The starting design was a nanobody modelled against an HD domain-containing protein from Actinomycetes, which it met with all three CDRs and one face of its framework. All structures and outcomes here are computational predictions, untested by experiment.

Target: MESIDVIADRIAARAHEGQVDKSGVDYIAHLRRVAQRVQPNTVDARAAALLHDVLEDTSVTPDELTLAGMPPHVVRAVELLTRRRGLSNSDYYAQIRGNALALAVKLADIADNSDPSRLSSLDLPTQQRLREKYSTARQQLSGR

Starting nanobody: EVQLVESGGGLVQAGGSLRLSCVASGITLGDGRNAWYRQPPGNERDWVATIYGSWTNYADSVKGRFTVSRDNAKNTLYLQMNSLEPEDTATYYCWDKLDEIWGQGTLVTVSS

Modelled complex:
Amino acid sequence: MESIDVIADRIAARAHEGQVDKSGVDYIAHLRRVAQRVQPNTVDARAAALLHDVLEDTSVTPDELTLAGMPPHVVRAVELLTRRRGLSNSDYYAQIRGNALALAVKLADIADNSDPSRLSSLDLPTQQRLREKYSTARQQLSGR
Amino acid sequence: EVQLVESGGGLVQAGGSLRLSCVASGITLGDGRNAWYRQPPGNERDWVATIYGSWTNYADSVKGRFTVSRDNAKNTLYLQMNSLEPEDTATYYCWDKLDEIWGQGTLVTVSS
Repeated sequence: MESIDVIADRIAARAHEGQVDKSGVDYIAHLRRVAQRVQPNTVDARAAALLHDVLEDTSVTPDELTLAGMPPHVVRAVELLTRRRGLSNSDYYAQIRGNALALAVKLADIADNSDPSRLSSLDLPTQQRLREKYSTARQQLSGR
Repeated sequence: EVQLVESGGGLVQAGGSLRLSCVASGITLGDGRNAWYRQPPGNERDWVATIYGSWTNYADSVKGRFTVSRDNAKNTLYLQMNSLEPEDTATYYCWDKLDEIWGQGTLVTVSS
């Protein structure tokens, strides 16, 4: 019987197939780095990390995640990590802050996205805007 | 000020075409991740299409009929909608993942 993080990796790899970053590296690599970084690094946290964009950009549904064997709390964390129309930034971060699994995944995602080697290749105005965005996100996620 | 502004919606007959535009200001779309969503009347928001760099992906209900594209010189995201059906009636929204912002929407009504 496969562990749910292995199942989650397969789902994410299929759903994001062909998607690459600006360096031509498959998007699944970002998801796997987030899964490696997330703390505490439980099987559930790795699964949620691998799946955290799957409801936003693909045809995958929460029911499909459940049928594949994802526990309800993993599916819920992925739902909370998914933007929706009409949800303000502050409410989005508040719902994540109130869910330990979603919070752990979001912090790991921000850490991977804010990696200095990834940011330094962008123009300076964009780097500044992103640093401000991630600083604000960290503050809202800490409750400050 | 950072914003996304959709335009190009309207009333169109079934089988017709429309091109939606989403003009970004205060940010550069570049090769980033952008998406189109739609909210049919009285229903939940549905994902329609995503573009990220050269990668595109579509909801099954619109594949072969809709095309997402981006013109970086105009800082504009497009959705070309062909062979429109009454089920495509919705308010269409653009989304920028990097800056985490939505547009205000543009209404498309497809009559039979």

Numbering is sequential along each chain, not an antibody scheme. The binder's Arg33 and Lys97 faced an acidic target patch of Asp53, Glu56 and Asp57, while its Asp99 and Glu100 paired with target Arg129 and Arg83. CDR2 lay against the target loop around Gln19, and framework residues covered target Arg83 to Arg85. Each candidate carried swaps in the binder and was compared with the reference, the best design so far.

## Candidate 1

Tyrosine in place of Trp55 left computed binding about level. The smaller CDR2 ring kept the hydrogen bond to target Glu17's backbone and the packing against Gly18 and Gln19, apparently covering most of tryptophan's role. The start remained the reference.

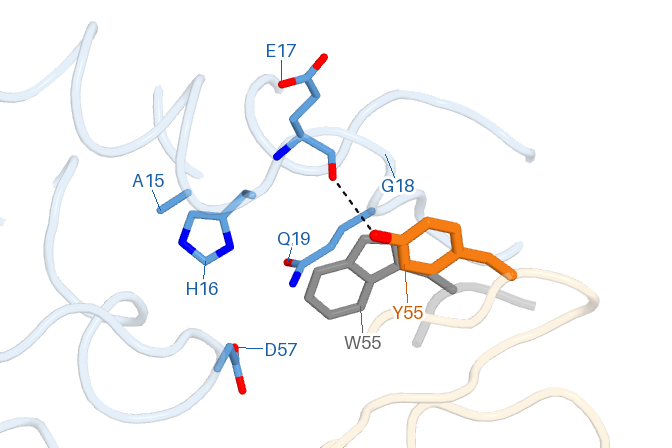
Tyrosine in place of Trp55 near target Glu17 to Gln19, with the old side chain gray, the new one orange and target residues blue. Throughout, dashed lines are the polar contacts of just the one model drawn; only those that persist from model to model count as bonds in the text.

## Candidate 2

Arginine in place of Asn57 made no real difference to computed binding. This CDR2 asparagine had hardly reached the target, whereas arginine hydrogen-bonded to the backbone of target Ala15 and Glu17. Binder Trp55 lost its own bond to Glu17, perhaps cancelling the gain, and the swap was dropped.

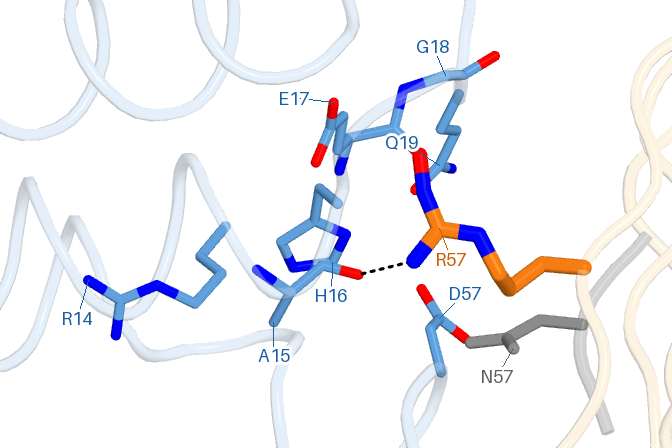
Arginine in place of Asn57 beside target Ala15 to Glu17.

## Candidate 3

With leucine in place of Arg33 and serine in place of Trp55, computed binding went down. The candidate could not be placed reliably and was discarded. Leucine cannot form the CDR1 arginine's salt bridges to target Asp53 and Asp57, and serine offers little packing surface, so either swap could have been responsible.

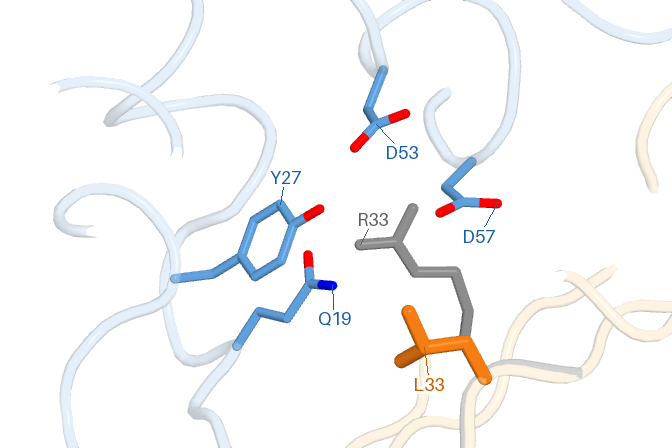
Leucine in place of Arg33, laid onto the earlier pose near target Tyr27, Asp53 and Asp57.

## Candidate 4

Tyrosine in place of Asp99 sent computed binding up, making this the reference. The CDR3 residue traded a salt bridge with target Arg129 for packing and a backbone hydrogen bond to that same arginine. An aromatic ring against arginine may be worth more than an ion pair competing with water.

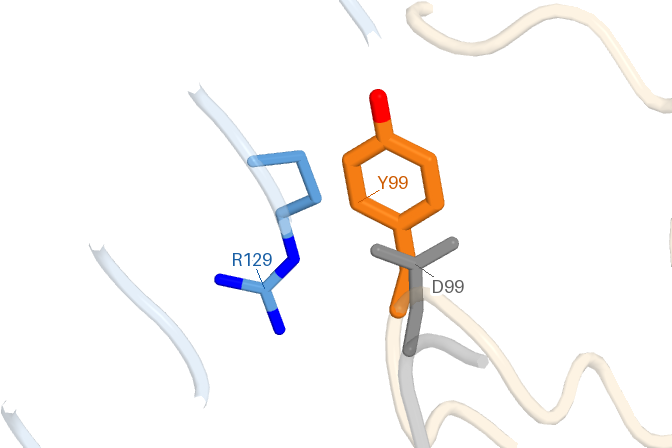
Tyrosine in place of Asp99 beside target Arg129.

## Candidate 5

Tyrosine in place of Trp55 came with lysine in place of Trp95, and computed binding went up sharply. In CDR3, tryptophan had rested on target Arg83, whereas lysine formed a salt bridge with target Glu56. The pose shifted, bringing Tyr55 onto target Val20 and binder Asn57 against target Gly18 and Gln19. The new charge pair was a plausible cause, though this candidate alone could not separate the swaps. Both were carried forward.

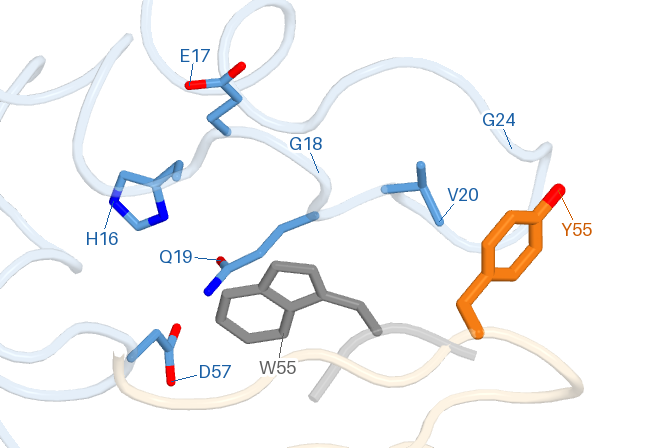
Tyrosine in place of Trp55 near target His16 to Val20.

## Candidate 6

Tryptophan in place of Glu100 drove computed binding far down, so the reference stood. The CDR3 glutamate had bridged target Arg83 and Lys133, which a bulky neutral ring cannot do by charge. No dependable pose emerged to confirm that explanation.

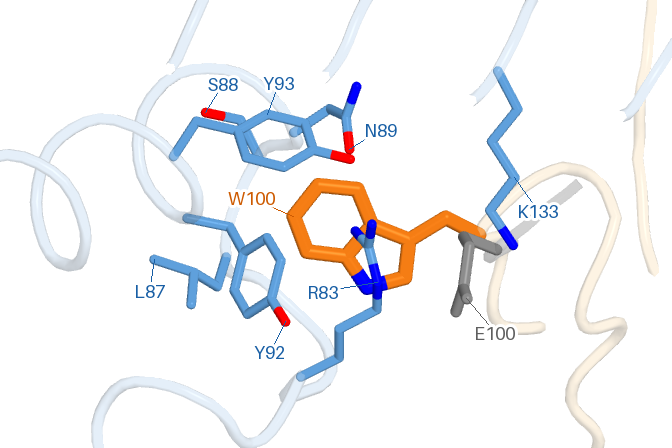
Tryptophan in place of Glu100, laid onto the earlier pose near target Arg83 and Lys133.

## Candidate 7

With tryptophan back in place of Lys95, computed binding went down steeply and the pose became uncertain. Because Tyr55 remained, this reversal isolated the lysine's importance, probably owed to its salt bridge with target Glu56. Lysine stayed.

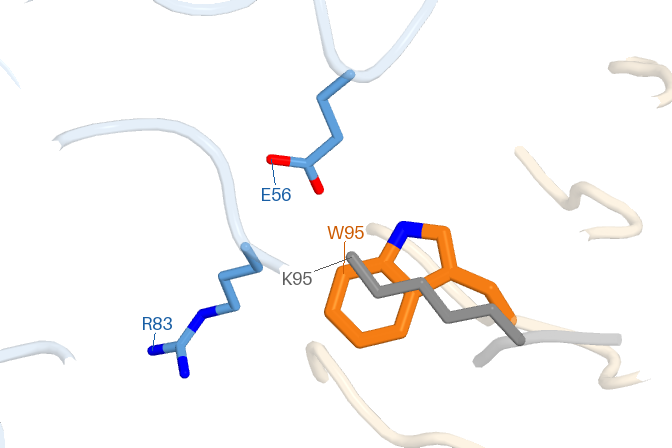
Tryptophan in place of Lys95 near target Glu56 and Arg83.

## Candidate 8

Threonine in place of Asn57 left computed binding essentially unchanged and was not adopted. It lay against target Gly18 and Gln19 without asparagine's hydrogen bond to the Gly18 backbone, suggesting that packing could substitute for that bond.

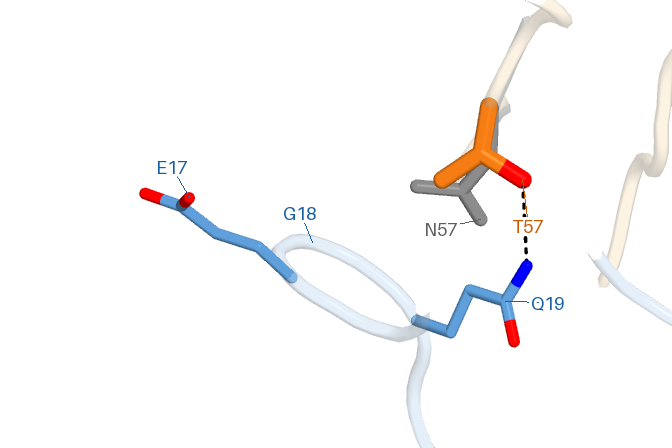
Threonine in place of Asn57 beside target Gly18 and Gln19.

## Candidate 9

Glutamine in place of Asn57 brought computed binding down, and asparagine stayed. Glutamine kept the bond to target Gly18's backbone and added one to Gln19, so the contacts did not explain the loss.

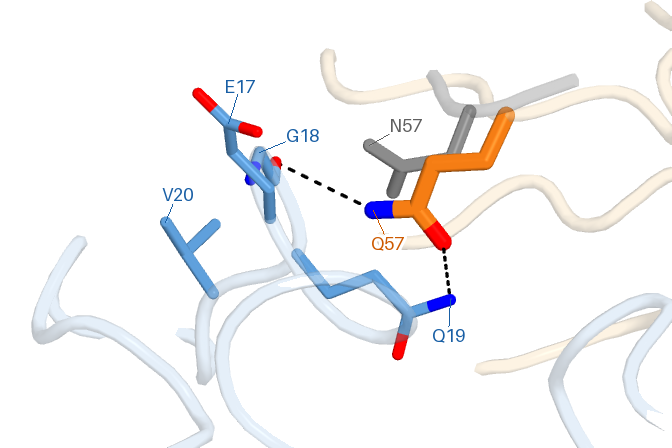
Glutamine in place of Asn57 near target Glu17 to Val20.

## Candidate 10

With glutamine in place of Tyr52, computed binding went up, giving a new reference. The CDR2 tyrosine had leaned on target Asp21 and Lys22 and hydrogen-bonded to the latter's backbone. Glutamine instead settled against target Val20 and Asp21. A slimmer, flexible side chain may suit this loop better despite the lost bond.

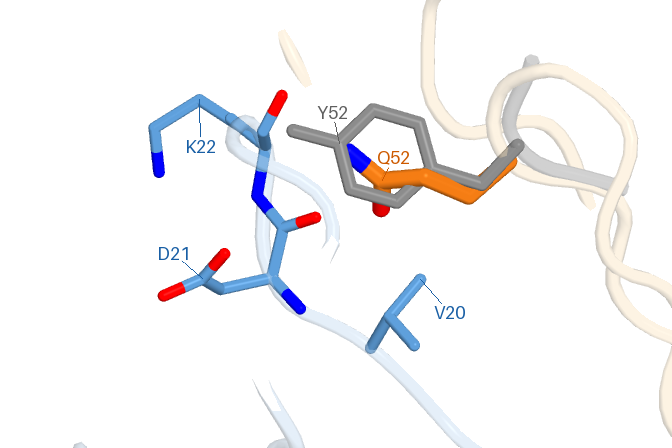
Glutamine in place of Tyr52 beside target Val20, Asp21 and Lys22.

## Candidate 11

Tyrosine in place of Gln52, together with threonine in place of Ala59, took computed binding far down. Tyrosine regained its bond to target Lys22's backbone, while position 59 only grazed target Ser59 either way. Elsewhere, binder Asn57 lost its bond to target Gly18, and binder Asp31 approached the like-charged target Asp123. Undoing the previous gain probably contributed, but threonine's share was unclear. Neither swap was kept.

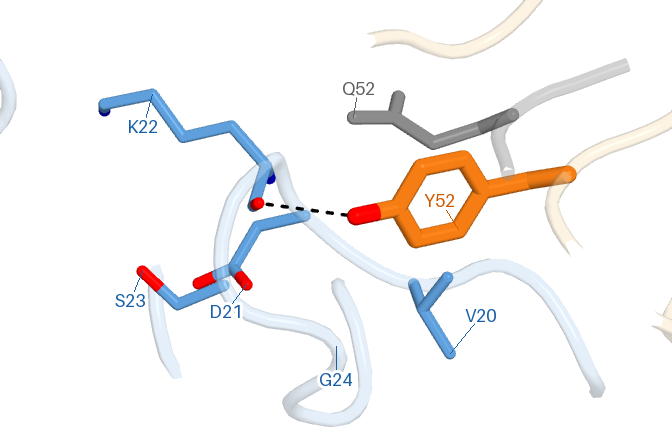
Tyrosine in place of Gln52 near target Val20 to Gly24.

## Candidate 12

Isoleucine in place of Glu100 sent computed binding down heavily and was rejected. There was no trustworthy pose, but a second, smaller hydrophobic residue faring badly pointed to the lost salt bridges with target Arg83 and Lys133 more than to bulk.

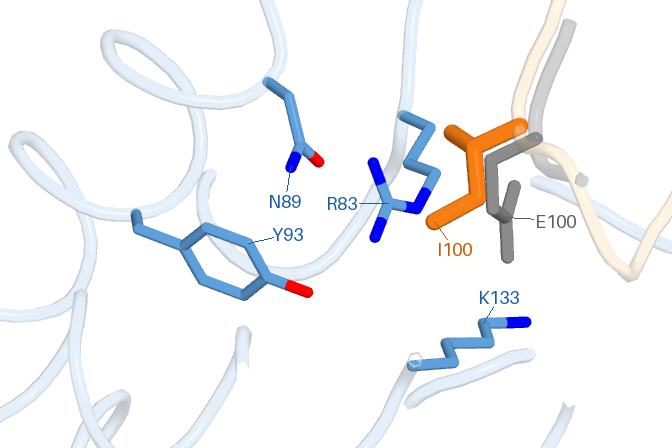
Isoleucine in place of Glu100, laid onto the earlier pose near target Arg83 and Lys133.

## Candidate 13

With alanine in place of Glu100, computed binding again went far down, and placement was uncertain. Alanine is unlikely to crowd anything, which strengthened the case that the missing carboxylate was the problem. Glutamate stayed.

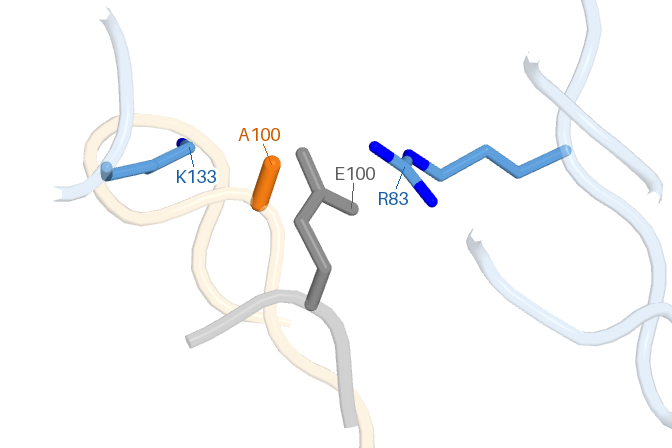
Alanine in place of Glu100 near target Arg83 and Lys133.

## Candidate 14

Combining isoleucine in place of Leu98 with alanine in place of Glu100 pushed computed binding far down. Leu98 had nestled against target Arg129 and Leu130, but its replacement could not be positioned reliably. Since alanine alone had caused a large drop, isoleucine's effect could not be judged. Both were dropped.

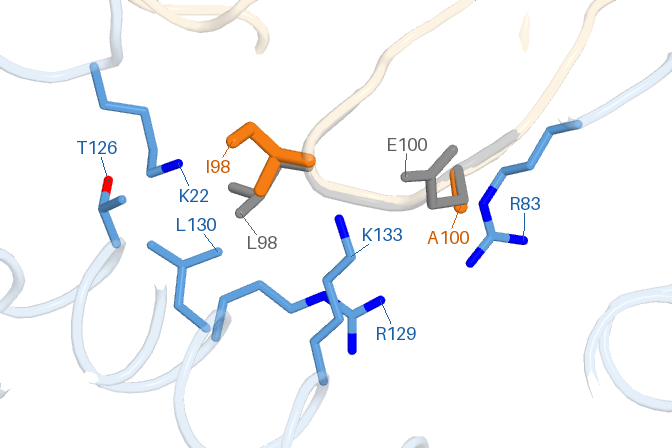
Isoleucine in place of Leu98 and alanine in place of Glu100, laid onto the earlier pose near target Arg83, Arg129, Leu130 and Lys133.

## Candidate 15

Glutamine in place of Asn57, now alongside Gln52, made computed binding go down, leaving the reference unchanged. Its backbone partner moved from target Gly18 to Glu17, and it again added a bond to Gln19. The contacts offered no clear cause, and length alone seemed insufficient, since arginine had been tolerated in the starting pose.

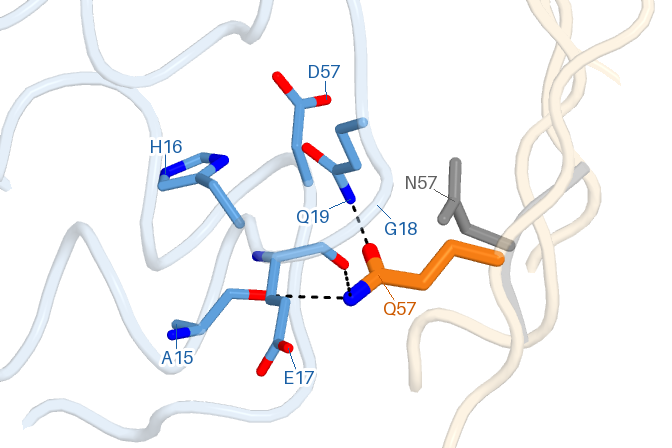
Glutamine in place of Asn57 near target Ala15 to Gln19.

## The final design and what the target wants

Candidate 10 was the best overall, with a confidently modelled interface and computed binding far above the start. It carried glutamine in place of Tyr52, tyrosine in place of Trp55, lysine in place of Trp95 and tyrosine in place of Asp99.

Final nanobody: EVQLVESGGGLVQAGGSLRLSCVASGITLGDGRNAWYRQPPGNERDWVATIQGSYTNYADSVKGRFTVSRDNAKNTLYLQMNSLEPEDTATYYCKDKLYEIWGQGTLVTVSS

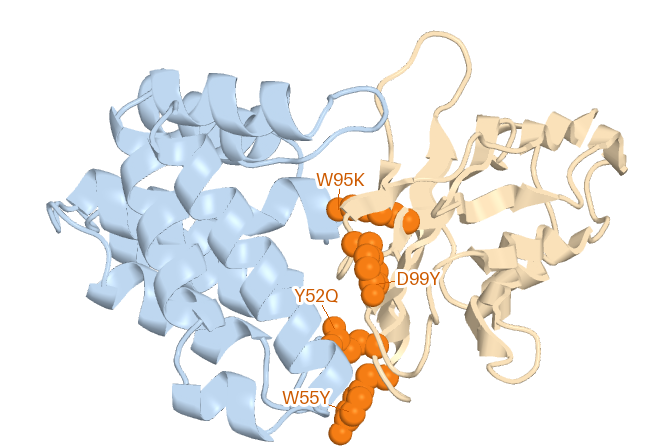
The final complex, with the target pale blue, the binder pale orange and side chains that differ from the start as orange spheres.

Above all, the predictions favored complementary charges in CDR3: lysine at 95 facing target Glu56, and glutamate at 100 between target Arg83 and Lys133. They also preferred tyrosine at 99 against target Arg129, and glutamine at 52 against target Val20 and Asp21. Position 55 accepted either aromatic residue tried in the starting pose, and 57 did about equally well with asparagine or threonine. Binder Arg33, paired with target Asp57, also supported the modelled interface, as did binder Lys97, Leu98 and the framework aromatics Tyr37, Trp47, Tyr93 and Trp102, though none was varied alone.

The predictions argued against hydrophobic residues at 100, tryptophan at 95, glutamine at 57, and stripping Arg33's charge together with the ring at 55. Extra hydrogen bonds were no guarantee that computed binding would go up.